The target is a bacteriocin immunity protein from Streptococcus: MKYDEKVVDKIINFILNPEITPEERKIFIQYKEVFTQRPDRELQNIMGLAEELRQLAVSNIHIGISLSPEVGKFYKEISTVGEFERNLGRGLISFGIGGS

The starting binder is an antibody Fv: VH: EVQLQESGPSLVKPSQTLSLTCSVTGDHIEYDVLSWIRKFPGNKLEYMGYIYSPTRTYYHPSLKSRISITRDTSKNQYYLQLNSVTTEDTATYYCARIFDEYWGQGTSVTVSS VL: DIVLTQSPATLSVTPGDSVSLSCRASQSISDFLHWYQQKSHESPRLLIKYTDQLESGIPSRFSGSGSGTDFTLSINSVETEDFGMYFCQQDYNVLSTFGGGTKLEIK

Computed backbone of the complex, before any changes:
Amino acid sequence: MKYDEKVVDKIINFILNPEITPEERKIFIQYKEVFTQRPDRELQNIMGLAEELRQLAVSNIHIGISLSPEVGKFYKEISTVGEFERNLGRGLISFGIGGS
Amino acid sequence: EVQLQESGPSLVKPSQTLSLTCSVTGDHIEYDVLSWIRKFPGNKLEYMGYIYSPTRTYYHPSLKSRISITRDTSKNQYYLQLNSVTTEDTATYYCARIFDEYWGQGTSVTVSS
Amino acid sequence: DIVLTQSPATLSVTPGDSVSLSCRASQSISDFLHWYQQKSHESPRLLIKYTDQLESGIPSRFSGSGSGTDFTLSINSVETEDFGMYFCQQDYNVLSTFGGGTKLEIK
Repeated sequence: MKYDEKVVDKIINFILNPEITPEERKIFIQYKEVFTQRPDRELQNIMGLAEELRQLAVSNIHIGISLSPEVGKFYKEISTVGEFERNLGRGLISFGIGGS
Repeated sequence: EVQLQESGPSLVKPSQTLSLTCSVTGDHIEYDVLSWIRKFPGNKLEYMGYIYSPTRTYYHPSLKSRISITRDTSKNQYYLQLNSVTTEDTATYYCARIFDEYWGQGTSVTVSS
Repeated sequence: DIVLTQSPATLSVTPGDSVSLSCRASQSISDFLHWYQQKSHESPRLLIKYTDQLESGIPSRFSGSGSGTDFTLSINSVETEDFGMYFCQQDYNVLSTFGGGTKLEIK
């Protein structure tokens, strides 16, 4: 069983994006490893990534910094889809992340 | 266990192209980012660039006109080409993975007539 | 580019001495500073990541401190295997840079 290679590719593209903050990059580096080590936990890994980005966003309010635009857009995509799927009891939907 | 090993010529003449290979064992390279780093005589380290994919590379501005970093996922190898070398390019060359700090042993290259 | 300035360039000590190596960044890099050791004929070895996090397998006589622009690597009671080059590295930006190194030598 393979990873959802589209999610790992997106994570690596964030890591290599010079427009994101070092703190954001550190989270994406952590989650590149998480997705690689536990590909069988794709939805859990997505939810964990969303939670780390949410915590960073909350932390940044105290210093007046929001998430980078591209990271914020991504956060909304993974948070909305995950919550939507949980509420409906459905599997993965069209954001390009496969499941098993 | 993941291992990286540099290989290539130890002596290159000025104006020629330096070509090095980084061979990776113990893991697939498709979703890794690989850097080339060199250490000059006198122990100065220089970050040369990295590759993720054929369209996702970065080259240090001082080398941009002369450097090419490529990979072949079917051979599990990365390649460094440095054109028009001079004696100033004499160094030990390392390949290293960005995310998990695996380094090769390094290969010594001398540029001399 | 973020310039890392290491001092001193060379530090001569006797085994058993305690030493501190300095790394200063040209701008704040928060805690995104890492320390490497490179012995003769070996590849660099990561000692400390993110200022003060000791890497697995590294002796506890090594420690790191600092923040922002000023960082220190400390070695409590230098052992003979500790002689060699020490480099700081930052990854605050996508393009990493290295300090010029400190050579730790006997006597």

The site is mostly helical. Target Ile12, Ile15, Leu16 and Ile29 offer hydrophobic surface, with acidic Glu5 and Asp9 on one side and basic Arg25, Lys26 and Lys32 on the other. VH mainly covers the stretch from Glu5 to Leu16, while VL lies over Pro18, Pro22 and Lys26. Binder residues carry a VH or VL label and are numbered sequentially along each chain; unlabelled residues are the target's.

Every structure and binding effect described here is a computational prediction, not a measurement.

## Round 1: VL 32

We begin with tryptophan in place of VL Phe32, a CDR-L1 residue resting on Pro22, Glu23 and Lys26. In the prediction, the change seems to hurt badly. No reliable pose emerges, so we cannot see why this sequence fails to accommodate the larger ring.

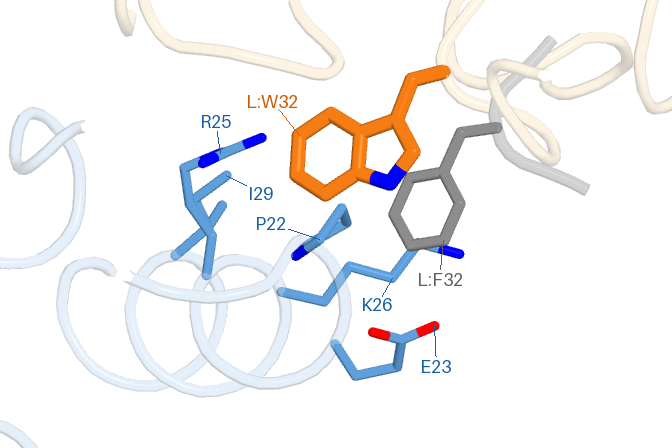
Tryptophan in place of VL Phe32 near Pro22 and Lys26, with the old side chain gray, the new one orange and target residues blue. Here and below, any dashes link polar atoms that lie close in one sampled model; the discussion ignores those that don't recur across predictions.

## Round 2: VH 52 and VL 92

Tryptophan goes in place of VH Tyr52, and methionine in place of VL Tyr92. The CDR-H2 tyrosine hydrogen-bonds to Asp9 and packs against Asp9, Ile12 and Leu16; the CDR-L3 tyrosine touches Pro22. Were the binder to take on both, the predicted result would be a large loss of binding. The complex is too uncertain to read, and either substitution could be responsible.

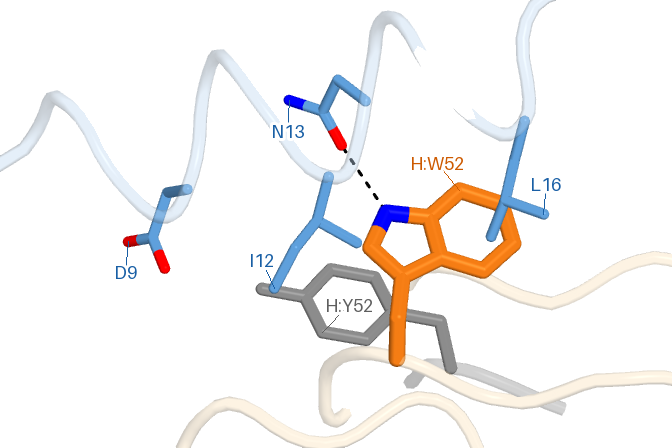
Tryptophan in place of VH Tyr52, beside Asp9, Ile12 and Leu16.

## Round 3: VH 52

Next comes leucine in place of VH Tyr52, which bridges Asp9 and the hydrophobic patch. This is likely a major setback for predicted binding, and no dependable pose results. Leucine is hydrophobic but lacks both ring and hydroxyl, suggesting that the position needs more than a greasy side chain.

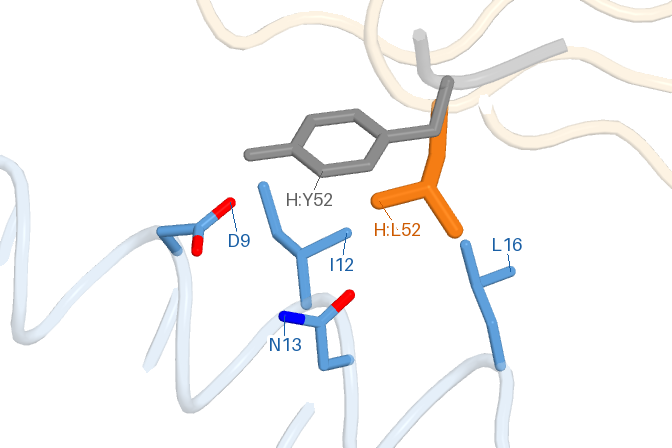
Leucine in place of VH Tyr52, laid onto the parent's pose near Asp9, Ile12 and Leu16.

## Round 4: VH 52 and VL 32

Histidine in place of VH Tyr52, the partner of Asp9, is paired with tyrosine in place of VL Phe32, over Pro22 and Lys26. The variant's affinity is estimated to be far lower than that of the parent sequence, and its placement is unresolved. Histidine can donate a hydrogen bond but may be too short here, though the VL substitution could also be at fault.

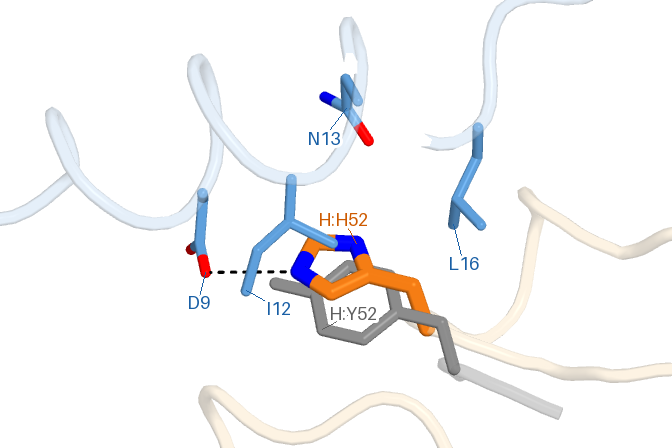
Histidine in place of VH Tyr52, with Asp9, Ile12 and Leu16.

## Round 5: VH 31 and 32

In CDR-H1, aspartate goes in place of VH Tyr31, which lies on Glu5, Val8 and Asp9, and serine in place of VH Asp32, which forms a salt bridge with Lys32. The variant is predicted to bind much worse, with no trustworthy pose. A carboxylate beside Glu5 and Asp9 would plausibly be repelled, but the salt bridge is removed at the same time.

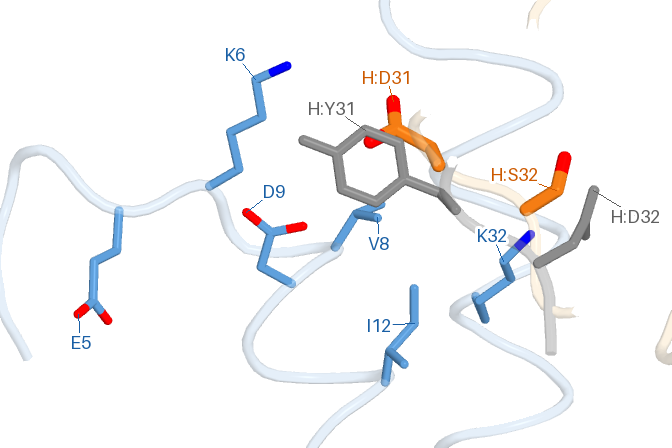
Aspartate in place of VH Tyr31 and serine in place of VH Asp32, near Glu5, Asp9 and Lys32.

## Round 6: VL 50 and 93

Lysine goes in place of VL Tyr50, which leans on Lys26 from CDR-L2, and aspartate in place of VL Asn93, which only grazes Arg25 from CDR-L3. The pair seems to hurt predicted binding severely. There is no convincing complex to inspect; putting one lysine against another is a reasonable suspect.

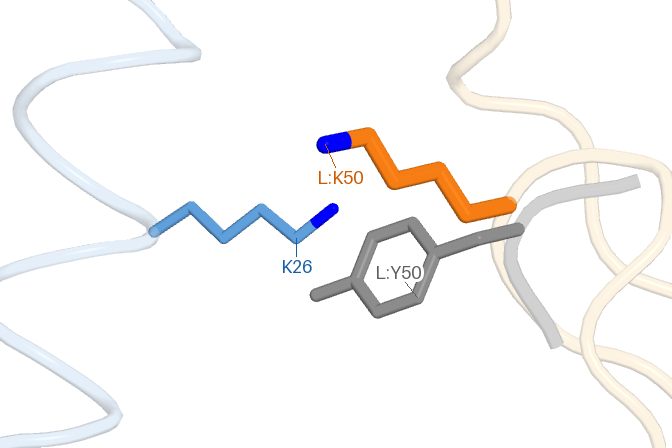
Lysine in place of VL Tyr50, laid onto the parent's pose beside Lys26.

## Round 7: VH 31

This round puts leucine in place of VH Tyr31, against Glu5, Val8 and Asp9. Were the binder to adopt it, the expected result would be an improvement in binding, and the variant becomes the parent sequence.

Leucine touches the same residues. A compact, uncharged side chain may fit better against Val8 and the aliphatic parts of the acids, though the contacts alone do not explain the gain. Elsewhere, VH Phe99 leaves Ile29 and VH Asp32 loses its salt bridge to Lys32, so that bridge appears dispensable.

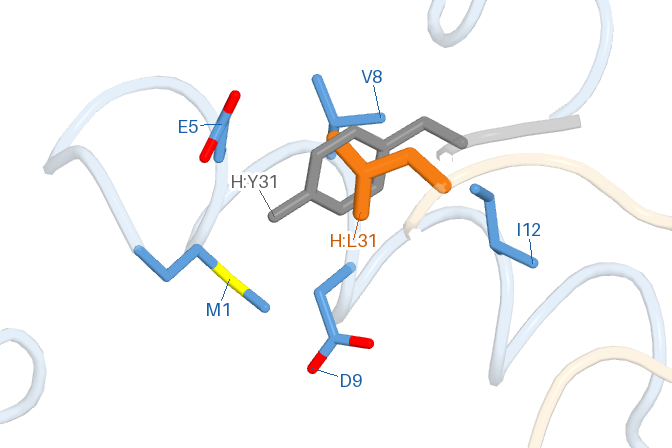
Leucine in place of VH Tyr31, among Glu5, Val8 and Asp9.

## Round 8: VH 31 and 99

Lysine goes in place of VH Leu31, on Glu5, Val8 and Asp9, and arginine in place of VH Phe99, the CDR-H3 residue now packed against Ile12, Ile15 and Lys32. The combination is likely a serious setback, and the prediction yields no credible pose. Lysine might complement the acids, but arginine would bring a charge between isoleucines and near Lys32, which may outweigh any benefit.

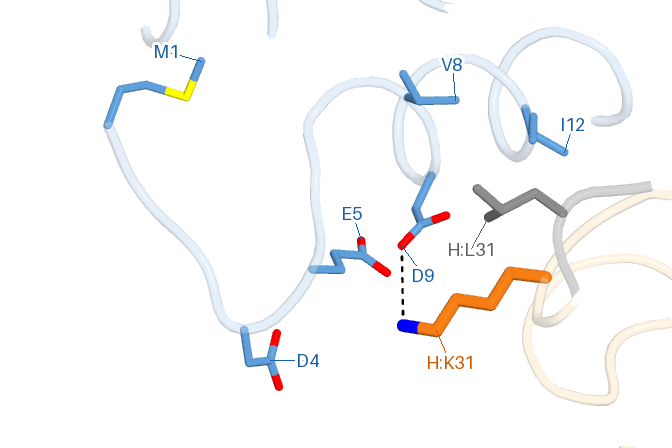
Lysine in place of VH Leu31, near Glu5, Val8 and Asp9.

## Round 9: VH 99

Here leucine stands in place of VH Phe99, facing Ile12, Ile15 and Lys32. Affinity is estimated to be much lower than that of the parent sequence, and the binder finds no clear position. Since both side chains are hydrophobic, the ring's size or flat shape probably matters.

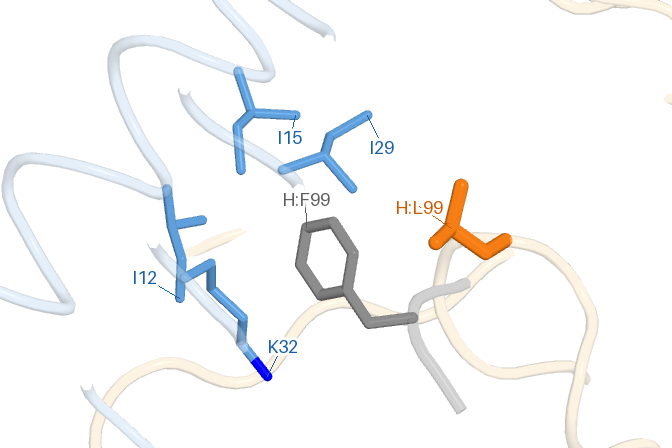
Leucine in place of VH Phe99, laid onto the parent's pose near Ile12, Ile15 and Lys32.

## Round 10: VH 52

Tryptophan in place of VH Tyr52, over Asp9, Ile12 and Leu16, is now tried on its own. The variant is predicted to bind far worse, again without a reliable pose. The indole probably cannot reproduce tyrosine's fit and its reach to Asp9, which could by itself account for round 2.

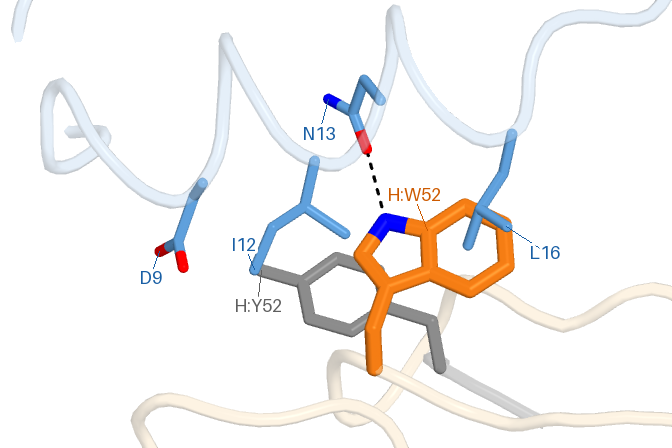
Tryptophan in place of VH Tyr52, facing Asp9, Ile12 and Leu16.

## Round 11: VH 99 and VL 50

Serine in place of VH Phe99, at the isoleucines and Lys32, comes with tryptophan in place of VL Tyr50, at Lys26. Together they seem to hurt modelled binding greatly, leaving the arrangement uncertain. Serine would leave the hydrophobic patch largely uncovered; the tryptophan cannot be judged separately.

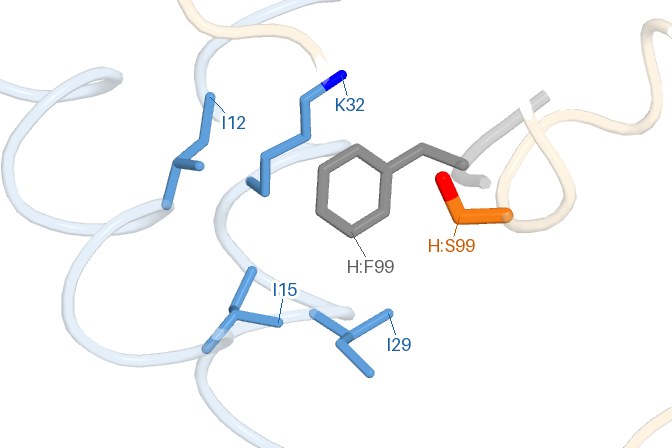
Serine in place of VH Phe99, laid onto the parent's pose near Ile12, Ile15 and Lys32.

## Round 12: VH 99 and VL 92

Methionine goes in place of VH Phe99, on Ile12, Ile15 and Lys32, and isoleucine in place of VL Tyr92, which touches Pro22 and now makes a backbone hydrogen bond with Arg25. Were the binder to take on these, the predicted result would be a loss of binding.

The isoleucine preserves the tyrosine's contacts, while methionine keeps Ile15 and Lys32 but loses Ile12. That points tentatively to the missing ring at VH 99.

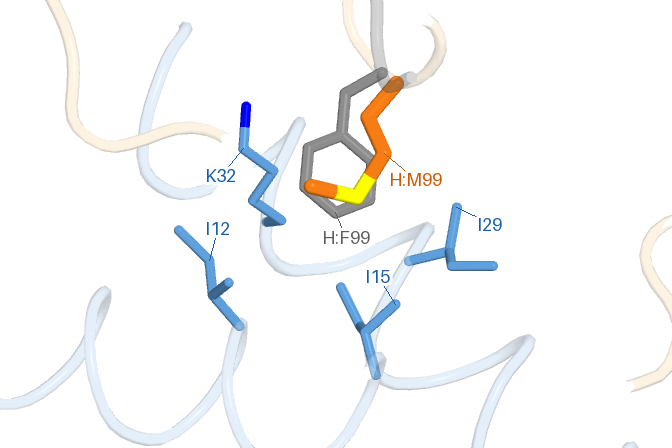
Methionine in place of VH Phe99, with Ile12, Ile15 and Lys32.

## Round 13: VL 32 and 94

Tryptophan in place of VL Phe32, currently on Pro22 and Lys26, is combined with leucine in place of VL Val94, which meets Pro18 from CDR-L3. The pair is likely an improvement in predicted binding, and both enter the parent sequence.

Tryptophan keeps the old contacts and extends to Arg25 and Ile29, while leucine adds Leu16 and Arg25. VH Arg56 also gains a hydrogen bond to the Asn13 backbone. Broader nonpolar packing is a plausible explanation, but neither substitution can claim the credit alone. The same tryptophan fares very poorly in round 1, so its effect apparently depends on VH Leu31, VL Leu94 or both.

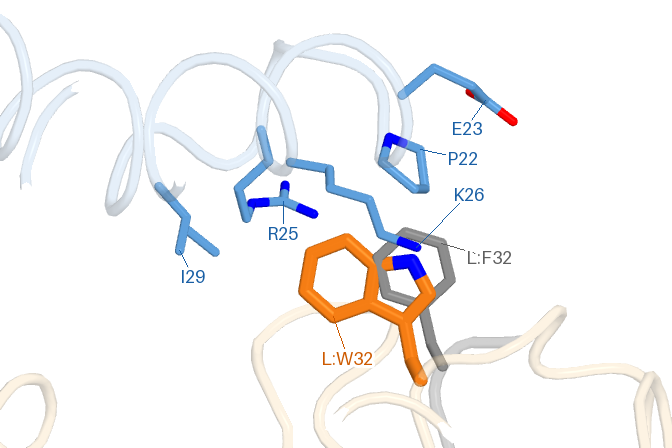
Tryptophan in place of VL Phe32, beside Pro22, Arg25, Lys26 and Ile29.

## Round 14: VH 50 and 99

Phenylalanine goes in place of VH Tyr50, which touches Leu16 from CDR-H2, and tyrosine in place of VH Phe99, on Ile12, Ile15 and Lys32. Affinity is estimated to be far below that of the parent sequence, with no well-defined pose. Only hydroxyls change: burying one against the isoleucines may be costly, or the one removed may support the antibody's own structure.

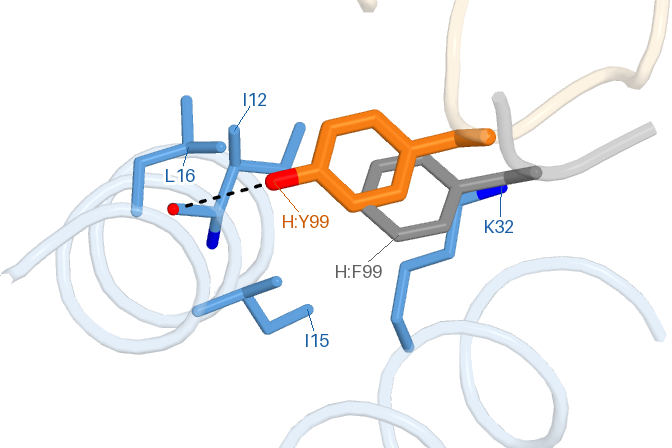
Tyrosine in place of VH Phe99, near Ile12, Ile15 and Lys32.

## Round 15: VH 99 and VL 50

Tryptophan in place of VH Phe99, at Ile12, Ile15 and Lys32, accompanies phenylalanine in place of VL Tyr50, at Lys26. The variant is predicted to bind about as well as the parent sequence, which is retained.

Tryptophan holds Ile15 and trades Ile12 and Lys32 for Ile29, while VH Tyr52 packs less against Asp9. The phenylalanine still lies on Lys26, suggesting that the ring matters more there than the hydroxyl.

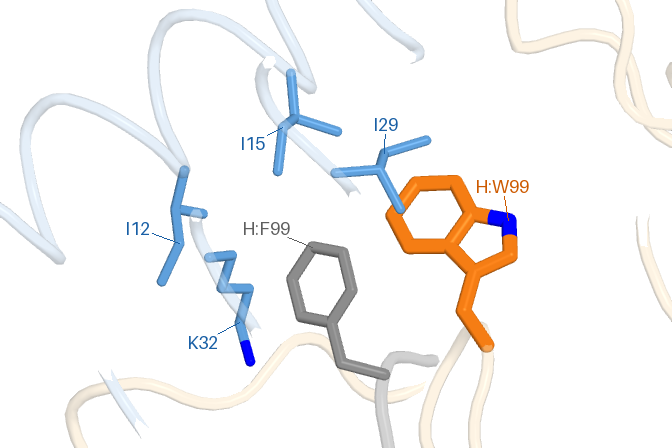
Tryptophan in place of VH Phe99, among Ile12, Ile15, Ile29 and Lys32.

## Round 16: VH 53 and 56

In CDR-H2, asparagine goes in place of both VH Ser53, which has no consistent target contact, and VH Arg56, which packs on Leu16 and hydrogen-bonds to Asn13, including its backbone. The change seems to help predicted binding, and both substitutions are carried forward.

VH Asn53 makes no steady contact either. VH Asn56 keeps Leu16 and a hydrogen bond to Asn13 but gives up the backbone bond. The contacts do not explain the gain; a shorter, neutral side chain may simply be less costly to hold in place.

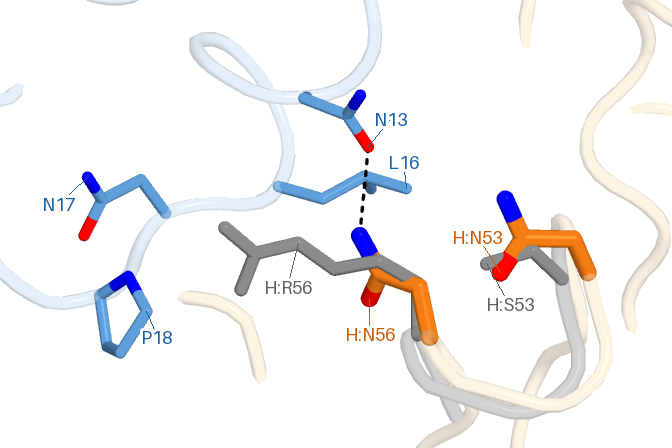
Asparagine in place of VH Arg56 and VH Ser53, with Asn13 and Leu16.

## Round 17: VH 52 and VL 31

Phenylalanine goes in place of VH Tyr52, the hydrogen-bond partner of Asp9, and tryptophan in place of VL Asp31, which forms a salt bridge with Lys26 from CDR-L1. Were the binder to accept both, the computed result would be a large loss of binding.

Phenylalanine packs on Asp9, Ile12, Asn13 and Leu16 but cannot make the hydrogen bond, and tryptophan touches Pro22 instead of pairing with Lys26. VH Leu31 also loses Glu5 and Asp9, and VL Trp32 loses Lys26. The polar interactions probably anchor the packing around them, though their shares cannot be separated.

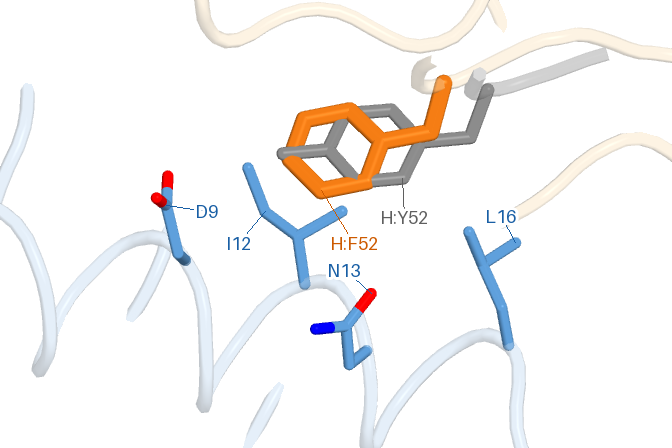
Phenylalanine in place of VH Tyr52, beside Asp9, Ile12, Asn13 and Leu16.

## What the predictions favor

The best design comes from round 16 and carries VH Leu31, Asn53 and Asn56 with VL Trp32 and Leu94: VH: EVQLQESGPSLVKPSQTLSLTCSVTGDHIELDVLSWIRKFPGNKLEYMGYIYNPTNTYYHPSLKSRISITRDTSKNQYYLQLNSVTTEDTATYYCARIFDEYWGQGTSVTVSS VL: DIVLTQSPATLSVTPGDSVSLSCRASQSISDWLHWYQQKSHESPRLLIKYTDQLESGIPSRFSGSGSGTDFTLSINSVETEDFGMYFCQQDYNLLSTFGGGTKLEIK

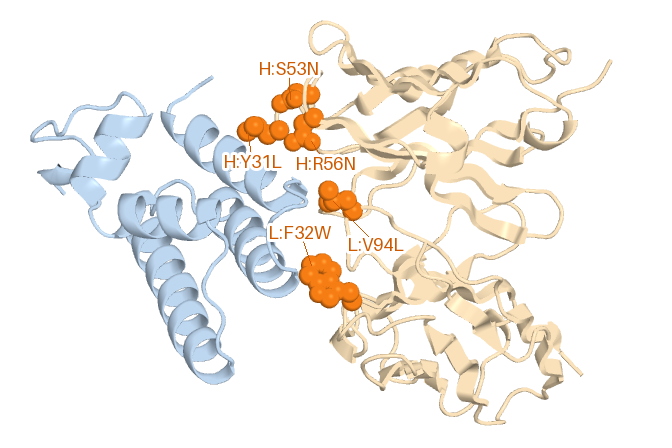
The whole final complex, with the target pale blue, the binder pale orange and side chains that differ from the start as orange spheres.

This design is predicted to bind far better than the starting one, although its modelled interface is only moderately certain.

The predictions favor an aromatic core. VH 52 wants tyrosine, which covers Ile12 and Leu16 while hydrogen-bonding to Asp9. VH 99 wants a large, mostly nonpolar ring against Ile15: phenylalanine, or perhaps tryptophan. VH Val33 and Tyr50 complete the packing around Leu16.

Toward the edges, they favor leucine at VH 31, and asparagine at VH 56 facing Asn13, tested only with VH Asn53. VL Trp32 and Leu94, taken together, cover the surface from Leu16 and Pro18 to Ile29, with VL Tyr92 on Pro22. Lys26 is best met by aspartate at VL 31 and a ring at VL 50.

They argue against replacing VH Tyr52 or putting a smaller side chain at VH 99. On the weaker evidence of paired substitutions, they also discourage charge at VH 99, an acid beside Glu5 and Asp9, a base beside Lys26, and giving up the salt bridge to Lys26.